Student: The target is a trafficking protein particle complex subunit from Oikopleura dioica, with this sequence: MVVYNLYILGKNGQSLFYREWLREQSSNLSRDEEDKLMVGLLFSLSNFAKKMSSSPGTGVFKSFNTSKYKLHYWESPTGIKLVLNTSTDVEPCHDHLSTLYHHIFIQTVVKNPLVPLTEPINSSLFVTKLDAFIKQQTFFQD

The starting design is an 80-residue minibinder: SEELRREIAEDVVAIVRLIKRLQNEPDLKIVKIIITDGDGDSFTVTIDPEADVDNPGVTEILTLTPERGDPITIIVKQVN

Folding the sequences together gives this model.
Amino acid sequence: MVVYNLYILGKNGQSLFYREWLREQSSNLSRDEEDKLMVGLLFSLSNFAKKMSSSPGTGVFKSFNTSKYKLHYWESPTGIKLVLNTSTDVEPCHDHLSTLYHHIFIQTVVKNPLVPLTEPINSSLFVTKLDAFIKQQTFFQD
Amino acid sequence: SEELRREIAEDVVAIVRLIKRLQNEPDLKIVKIIITDGDGDSFTVTIDPEADVDNPGVTEILTLTPERGDPITIIVKQVN
Repeated sequence: MVVYNLYILGKNGQSLFYREWLREQSSNLSRDEEDKLMVGLLFSLSNFAKKMSSSPGTGVFKSFNTSKYKLHYWESPTGIKLVLNTSTDVEPCHDHLSTLYHHIFIQTVVKNPLVPLTEPINSSLFVTKLDAFIKQQTFFQD
Repeated sequence: SEELRREIAEDVVAIVRLIKRLQNEPDLKIVKIIITDGDGDSFTVTIDPEADVDNPGVTEILTLTPERGDPITIIVKQVN
């Protein structure tokens, strides 16, 4: 079981944070290009989920599997988006992402009133707590 | 409805193309997408790994498996 990377995106799709623990393949895309493609993908998945729900407009995208990886998704009520990419054998991380948001992101980023949520995260405390949280998960392997 | 089915098929094609571009993997296969509605029901969308989403043929592309109710099959293109 492997953790590849984490995206944190703002309400309007702006990149707030990116952390990579492992990359198995080279990419010709810049950080900005990957962020833009991810935003477009999440937008399409959100629209698709809403069309699929039996209660109109209530569908929520959670995750997808490919032959090579799994994408886990969580979104706050205010539109902050968390994306975790892992190997396919990792079980759904919706609750883990919720915990990361409420106990790490809120505590180290949102409670600092001098930093608007439209700007990239620049907090060493956040990074330290994030790394510790991810590394203690049973699905993280050194 | 036929219009909704067409819109769903178009959305799936767009999603698959974005995933392939993001991963730089032309042979990447999307296996399933998991969705929860407001009532807590889950939907699984399974994509046929043999489907050519760029040039769909005589193949089912999607099977929708709701937690409640019958599976729904969407055919993007059918050739005799």

How does it sit on the target?

Tutor: The structures and binding effects here are all computed, so treat them as plausible estimates rather than measurements. The binder's first helix lays Ile8, Val12, Ile15, Leu18, Ile19 and Leu22 along a hydrophobic surface that includes target Leu37, Met38, Leu41, Leu45, Phe48, Met52 and Phe64. Binder Asp11 and Glu25 form salt bridges with target Lys51 and Lys68, respectively. Alongside, the binder's first strand pairs through backbone hydrogen bonds with the target stretch from Val60 to Ser67. This design is our template until a candidate improves on it.

Student: What happens with E25L and K32L?

Tutor: Computed binding stays about level. Binder loop residue 25 trades its salt bridge to target Lys68 and hydrogen bond to Gln25 for nonpolar contact with Lys68 and Tyr69. In the first strand, binder Leu32 keeps the backbone bond to target Asn65. Gains and losses may cancel, and neither change is kept.

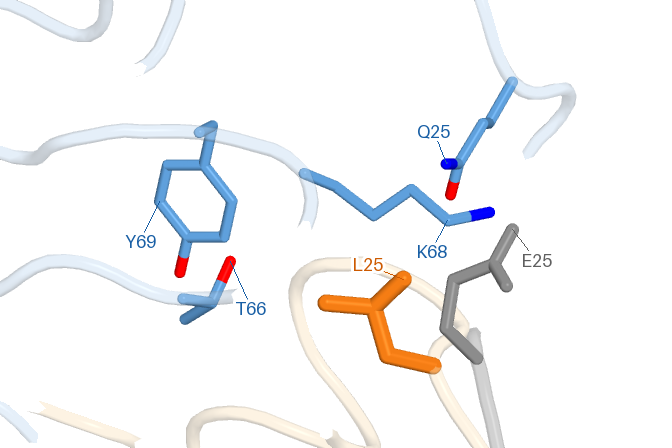
E25L beside target Gln25, Lys68 and Tyr69, with the old side chain gray, the new one orange and target residues blue. In every panel, a dashed line is a polar contact in that particular model; some don't hold up in repeat predictions, and the text doesn't count them.

Student: And L22S with K32G?

Tutor: That candidate is predicted to bind more weakly. Binder Leu22 rests against target Glu34, Leu37 and Met38 in the template, but the candidate's placement is too uncertain to read new contacts. Serine offers less hydrophobic surface, and glycine could loosen the strand opposite target Asn65, so either might contribute.

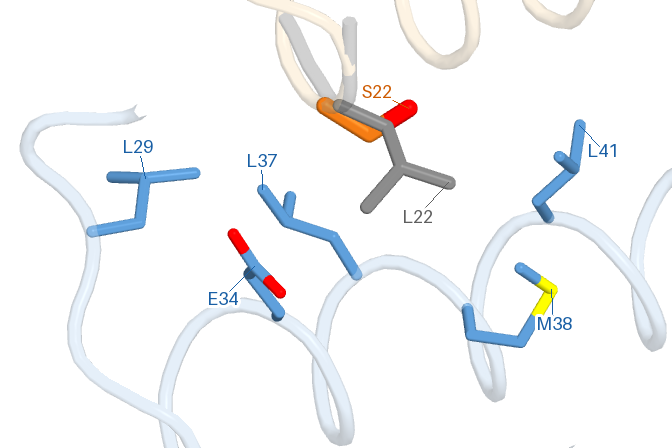
L22S with target Glu34, Leu37, Met38 and Leu41.

Student: What does L28M do?

Tutor: The modelled interaction is essentially unchanged. In this binder loop, methionine touches target Thr66 and Lys68 as leucine does, and also reaches Tyr69. The extra reach apparently adds little, and leucine stays.

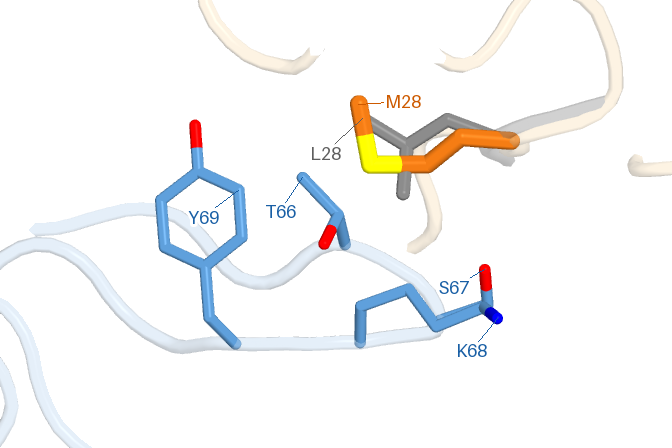
L28M near target Thr66, Lys68 and Tyr69.

Student: How about I35V?

Tutor: Computed binding goes up sharply, and this becomes the template. In the binder's first strand, Ile35 contacts target Phe48, Ala49, Met52 and Gly59, while valine, a methyl group smaller, retains only Ala49 and Gly59. Binder Glu25 loses its hydrogen bond to target Gln25, but binder Leu4, Glu7 and Ile8 now meet target Lys51. Less bulk in the strand may let the start of the helix settle closer.

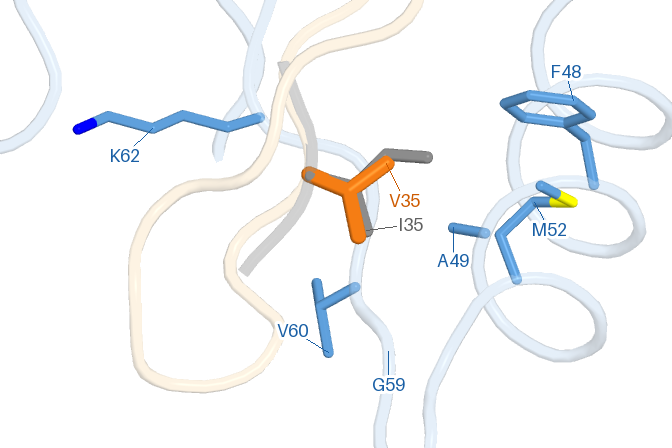
I35V among target Phe48, Ala49, Met52 and Gly59.

Student: On that template, what about L18Y and I33K?

Tutor: Predicted binding hardly moves, so neither is adopted. Binder Tyr18 covers target Leu37, Gly40 and Leu41 just as leucine does. Binder residue 33 gives up hydrophobic contact with target Leu45, Phe48 and Phe61, and as lysine only grazes Ser63 and Phe64. Its neighbour Ile34 also loses backbone bonds to target Lys62 and Ser63. The contacts don't explain why these losses are tolerated.

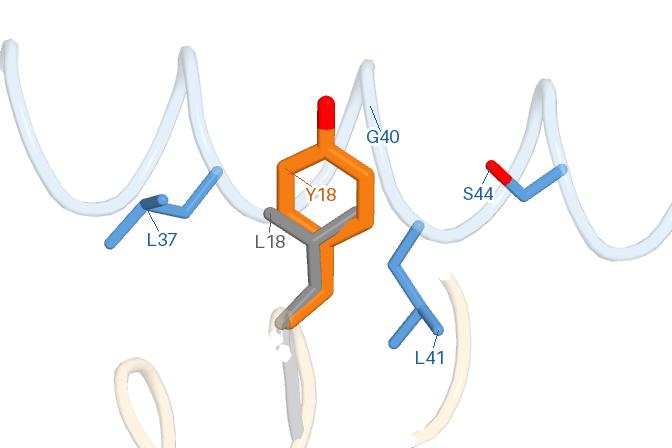
L18Y beside target Leu37, Gly40 and Leu41.

Student: What comes of I8V plus I34L?

Tutor: The modelled interaction gets weaker. On the binder helix, Val8 still meets target Phe48, Lys51 and Met52. Binder Leu34 keeps the strand bonds to target Lys62 and Ser63 and adds contact with Pro92. Valine generally suits helices less well than isoleucine, and leucine suits strands less well, which might matter here.

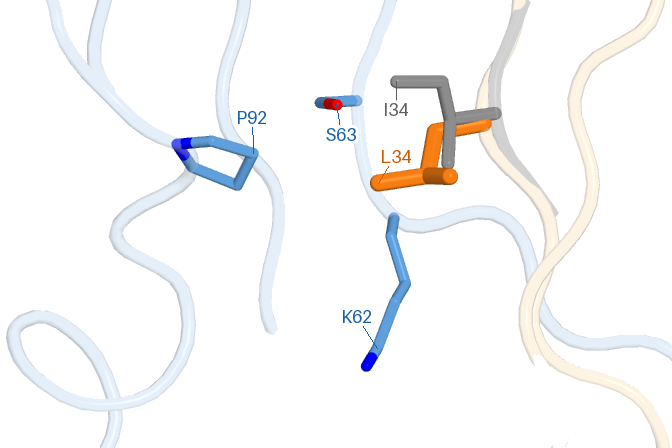
I34L with target Lys62, Ser63 and Pro92.

Student: And V35I together with T36E?

Tutor: Computed binding goes down a long way. Binder Ile35 regains target Phe48 and Met52, while binder Leu4, Glu7 and Ile8 leave target Lys51, reversing the earlier rearrangement. Binder Glu36 keeps threonine's backbone bond to target Val60 and contact with Lys62. This fits the idea of crowding at position 35, but the pair cannot tell us each change's share.

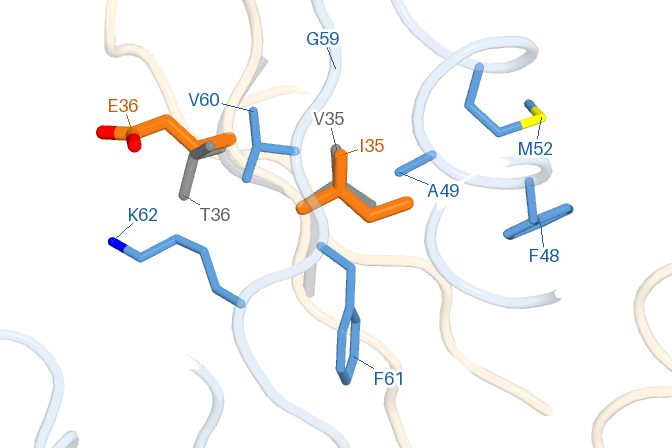
V35I and T36E near target Phe48, Met52, Val60 and Lys62.

Student: What about T36E alone?

Tutor: It is predicted to bind far more weakly, so this change is costly even with binder Val35 in place. Contacts with target Val60 and Lys62 persist. Elsewhere, binder Val31 loses target Phe64 and binder Leu64 loses target Phe48, while binder Leu28 and Lys29 engage target Lys68 and Ser67. Branched threonine may support this strand pairing better, and glutamate forms no salt bridge despite the nearby lysine.

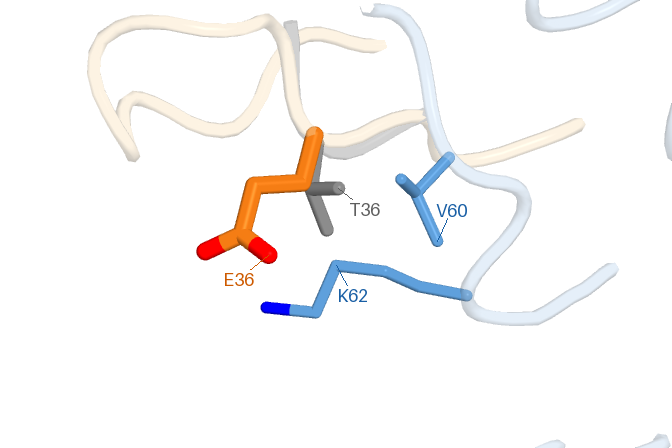
T36E beside target Val60 and Lys62.

Student: How does G38D fare?

Tutor: Computed binding goes down. Binder Gly38, in the loop after the first strand, has no lasting contact in the template, whereas aspartate touches target Thr58. The loop may need glycine's backbone freedom more than it needs that contact.

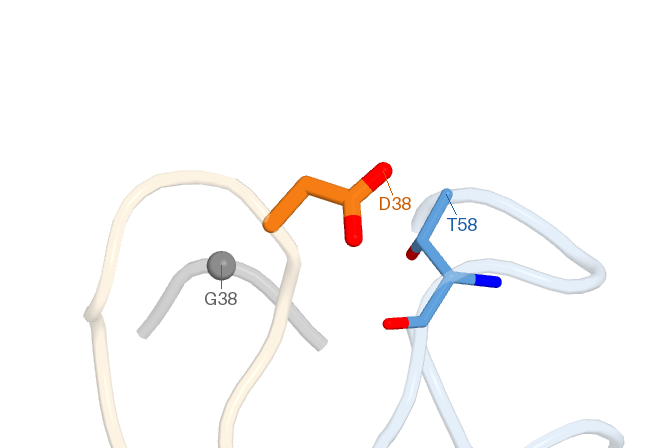
G38D near target Thr58, with the old binder overlaid on the new pose.

Student: What do K32E and S42D give?

Tutor: A much weaker modelled interaction. Binder Glu32 retains the backbone bond to target Asn65, and Asp42, in the binder's second strand, forms a salt bridge with target Lys62 where serine has no regular partner. Binder Leu28 and Lys29 gain contacts too, but binder Asp11, Leu18 and Glu25 lose packing against target Asn47, Leu37 and Lys68, respectively. Perhaps the new contacts come at the helix's expense.

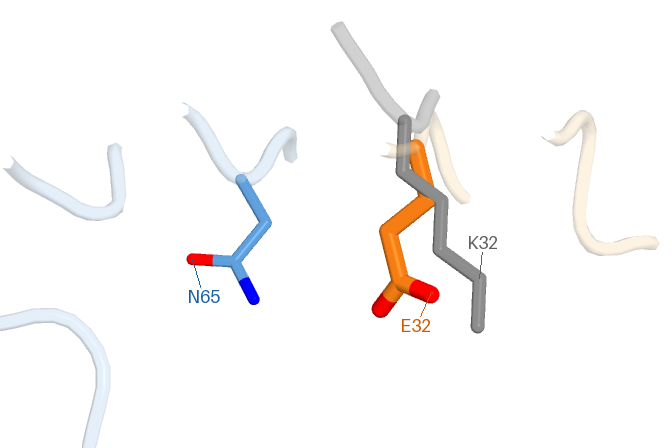
K32E next to target Asn65.

Student: And L22Q with V31A?

Tutor: Predicted binding falls steeply. Binder Gln22 hydrogen-bonds to target Tyr7 and the Glu34 backbone and still touches Leu37 and Met38, but lacks leucine's contact with Leu41. Shortening binder Val31 removes its contact with target Phe64, and the start of the helix comes away from target Lys51. The new polar bonds seem a poor exchange for hydrophobic packing, though neither change is tested alone.

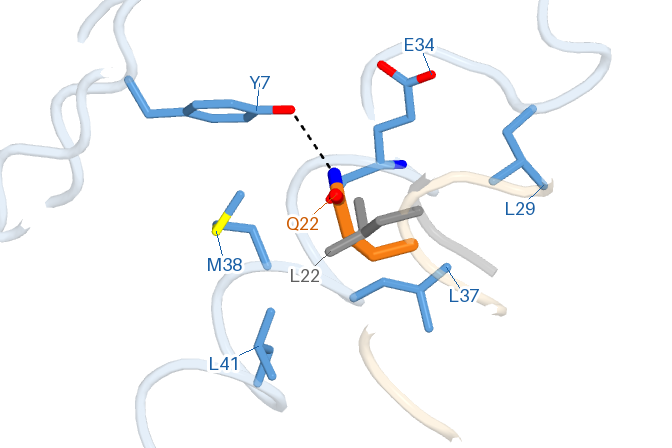
L22Q among target Tyr7, Glu34, Leu37, Met38 and Leu41.

Student: What about I34L paired with D37Q?

Tutor: This candidate is expected to bind more weakly. Binder Leu34 again reaches target Pro92. At the strand's end, binder Gln37 keeps aspartate's bond to the backbone of target Ser54 and adds one to its side chain, but no longer rests on Ser53. Both candidates containing I34L lose ground, which casts suspicion on it without isolating it.

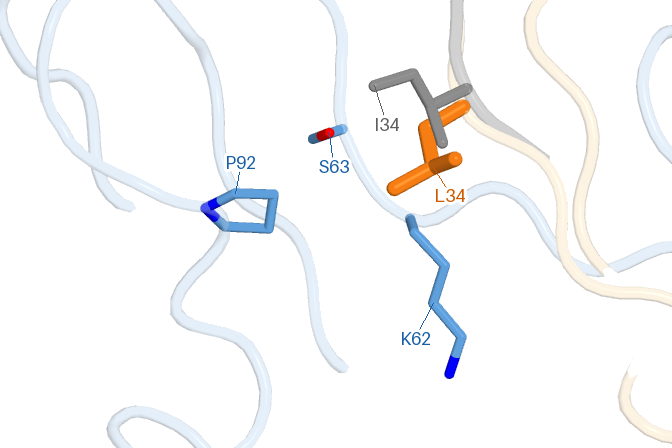
I34L alongside target Lys62, Ser63 and Pro92.

Student: How do Q23Y and K32E do together?

Tutor: The design is predicted to bind more tightly, and both changes join I35V in the template. At the end of the binder helix, Tyr23 lies against target Tyr69 as glutamine does, now offering an aromatic ring. Binder Glu32 loses the backbone bond to target Asn65, and the pose shifts: the binder's third strand takes over the pairing from the first. Binder Ile15 and Leu62 gain target Phe64 and binder Val35 gains target Met52, while Ile15 leaves target Phe48. The benefit may come from this new seating, and it can't be assigned to either change alone.

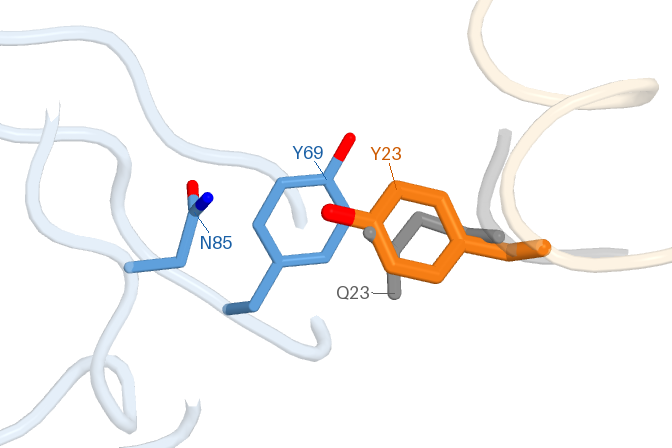
Q23Y with target Tyr69 and Asn85.

Student: From there, what do R21Q and L64N do?

Tutor: The modelled interaction gets far weaker. Binder Leu64, in the third strand, nestles among target Leu45, Phe48, Ala49 and Phe61, whereas asparagine holds none of them. On the helix, binder Arg21 leans on target Leu37, which glutamine only brushes. The pose shifts as well. Losing leucine from such an oily site is a plausible cause, though R21Q may contribute.

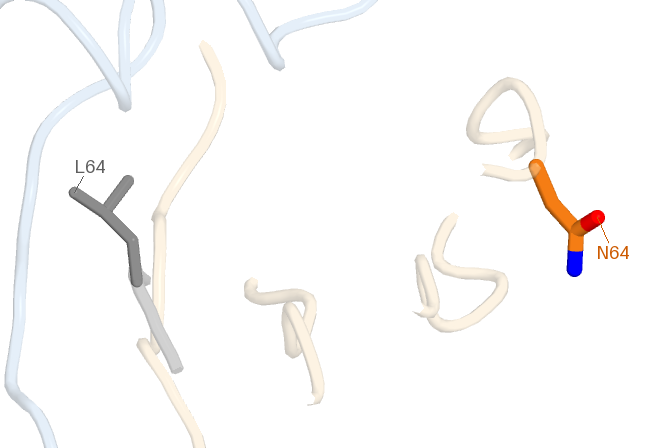
L64N with the old binder overlaid on the new pose and no target residue near enough to draw.

Student: And T36I?

Tutor: Computed binding is much the same, so threonine stays. Neither side chain engages the target consistently. Binder position 36 presumably matters less now that the first strand is no longer paired with the target.

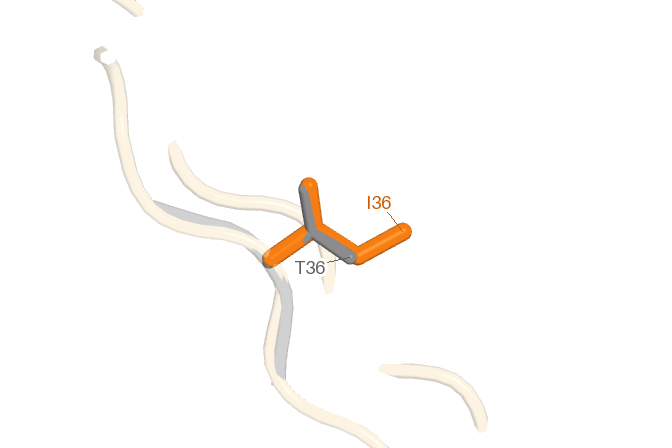
T36I, with no target residue within drawing range.

Student: What is the effect of L62S?

Tutor: Computed binding drops heavily. Leu62 in the binder's third strand sits against target Phe64 and Thr66, and the small, polar serine loses both. The pose shifts, with binder Glu7 and Ile8 leaving target Lys51 and binder Tyr23 finding target Phe64 and Asn85. As a lone change, this is good evidence that the leucine helps anchor the modelled arrangement.

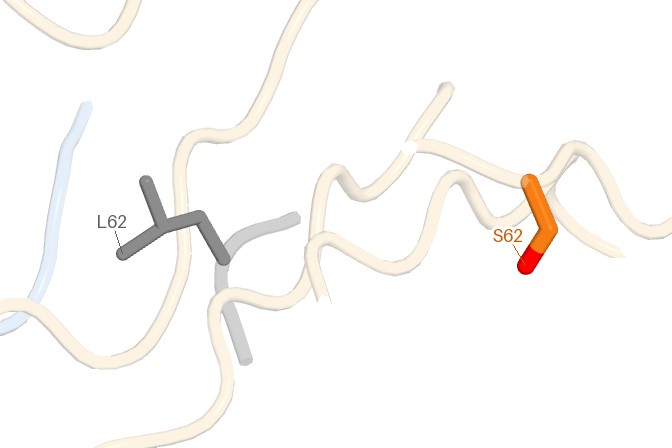
L62S with the old binder superimposed on the new pose and no target residue close enough to show.

Student: What about N24L with L62F?

Tutor: The modelled interaction holds about steady, and the template is retained. Binder loop residue 24 goes from skimming target Gln25 and Ser26 to touching Ser27. Binder Phe62 preserves the contacts with target Phe64 and Thr66, suggesting that another large hydrophobic side chain can do leucine's job.

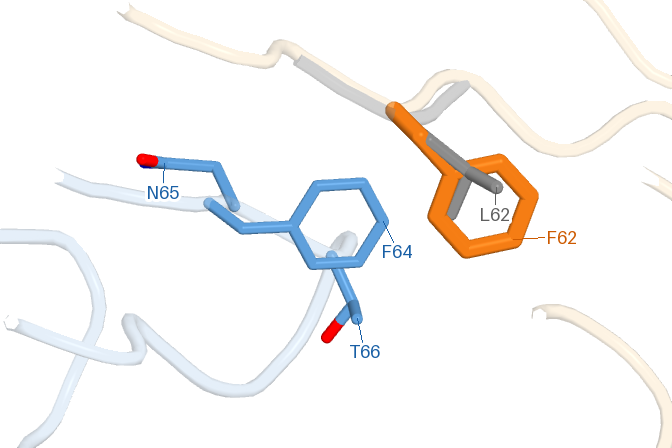
L62F beside target Phe64, Asn65 and Thr66.

Student: Which design comes out best overall?

Tutor: The one carrying Q23Y, K32E and I35V, which has a confidently modelled interface and is predicted to bind far more tightly than the start: SEELRREIAEDVVAIVRLIKRLYNEPDLKIVEIIVTDGDGDSFTVTIDPEADVDNPGVTEILTLTPERGDPITIIVKQVN

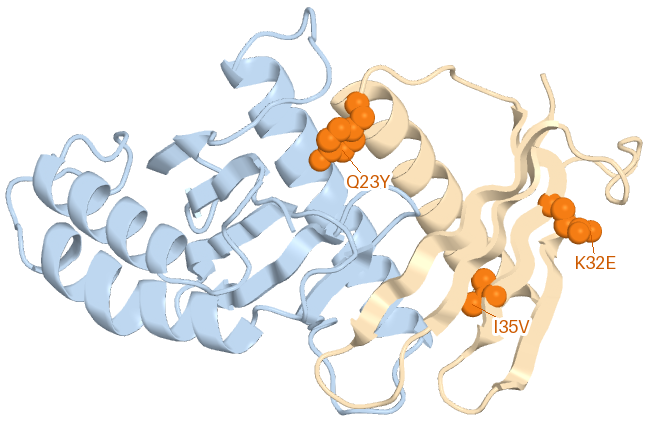
The whole final complex, with the target pale blue, the binder pale orange and the side chains from Q23Y, K32E and I35V as orange spheres.

Student: So what does this target want from a binder?

Tutor: The predictions favor a hydrophobic helix face beside a paired strand. Binder Ile8, Val12, Ile15, Leu18, Ile19 and Leu22 cover the target's nonpolar surface from Leu37 to Met52, plus Phe64. At the edges, binder Asp11 and Glu25 pair with target Lys51 and Lys68, and binder Tyr23 meets target Tyr69. Binder Thr63, Thr65 and Glu67 supply backbone bonds along target Val60 to Asn65. Large hydrophobic side chains are favored at binder position 62, either leucine or phenylalanine, and probably at 64, while position 35 does better with valine than isoleucine in the pose where they are compared.

The predictions disfavor serine at binder position 62 and, on the evidence of paired changes, polar residues at 22 and 64. While the first strand does the pairing, they also disfavor glutamate at 36 and aspartate at 38. Added hydrogen bonds or salt bridges do not reliably raise computed binding, so judge a change by how the whole helix and strand sit afterward.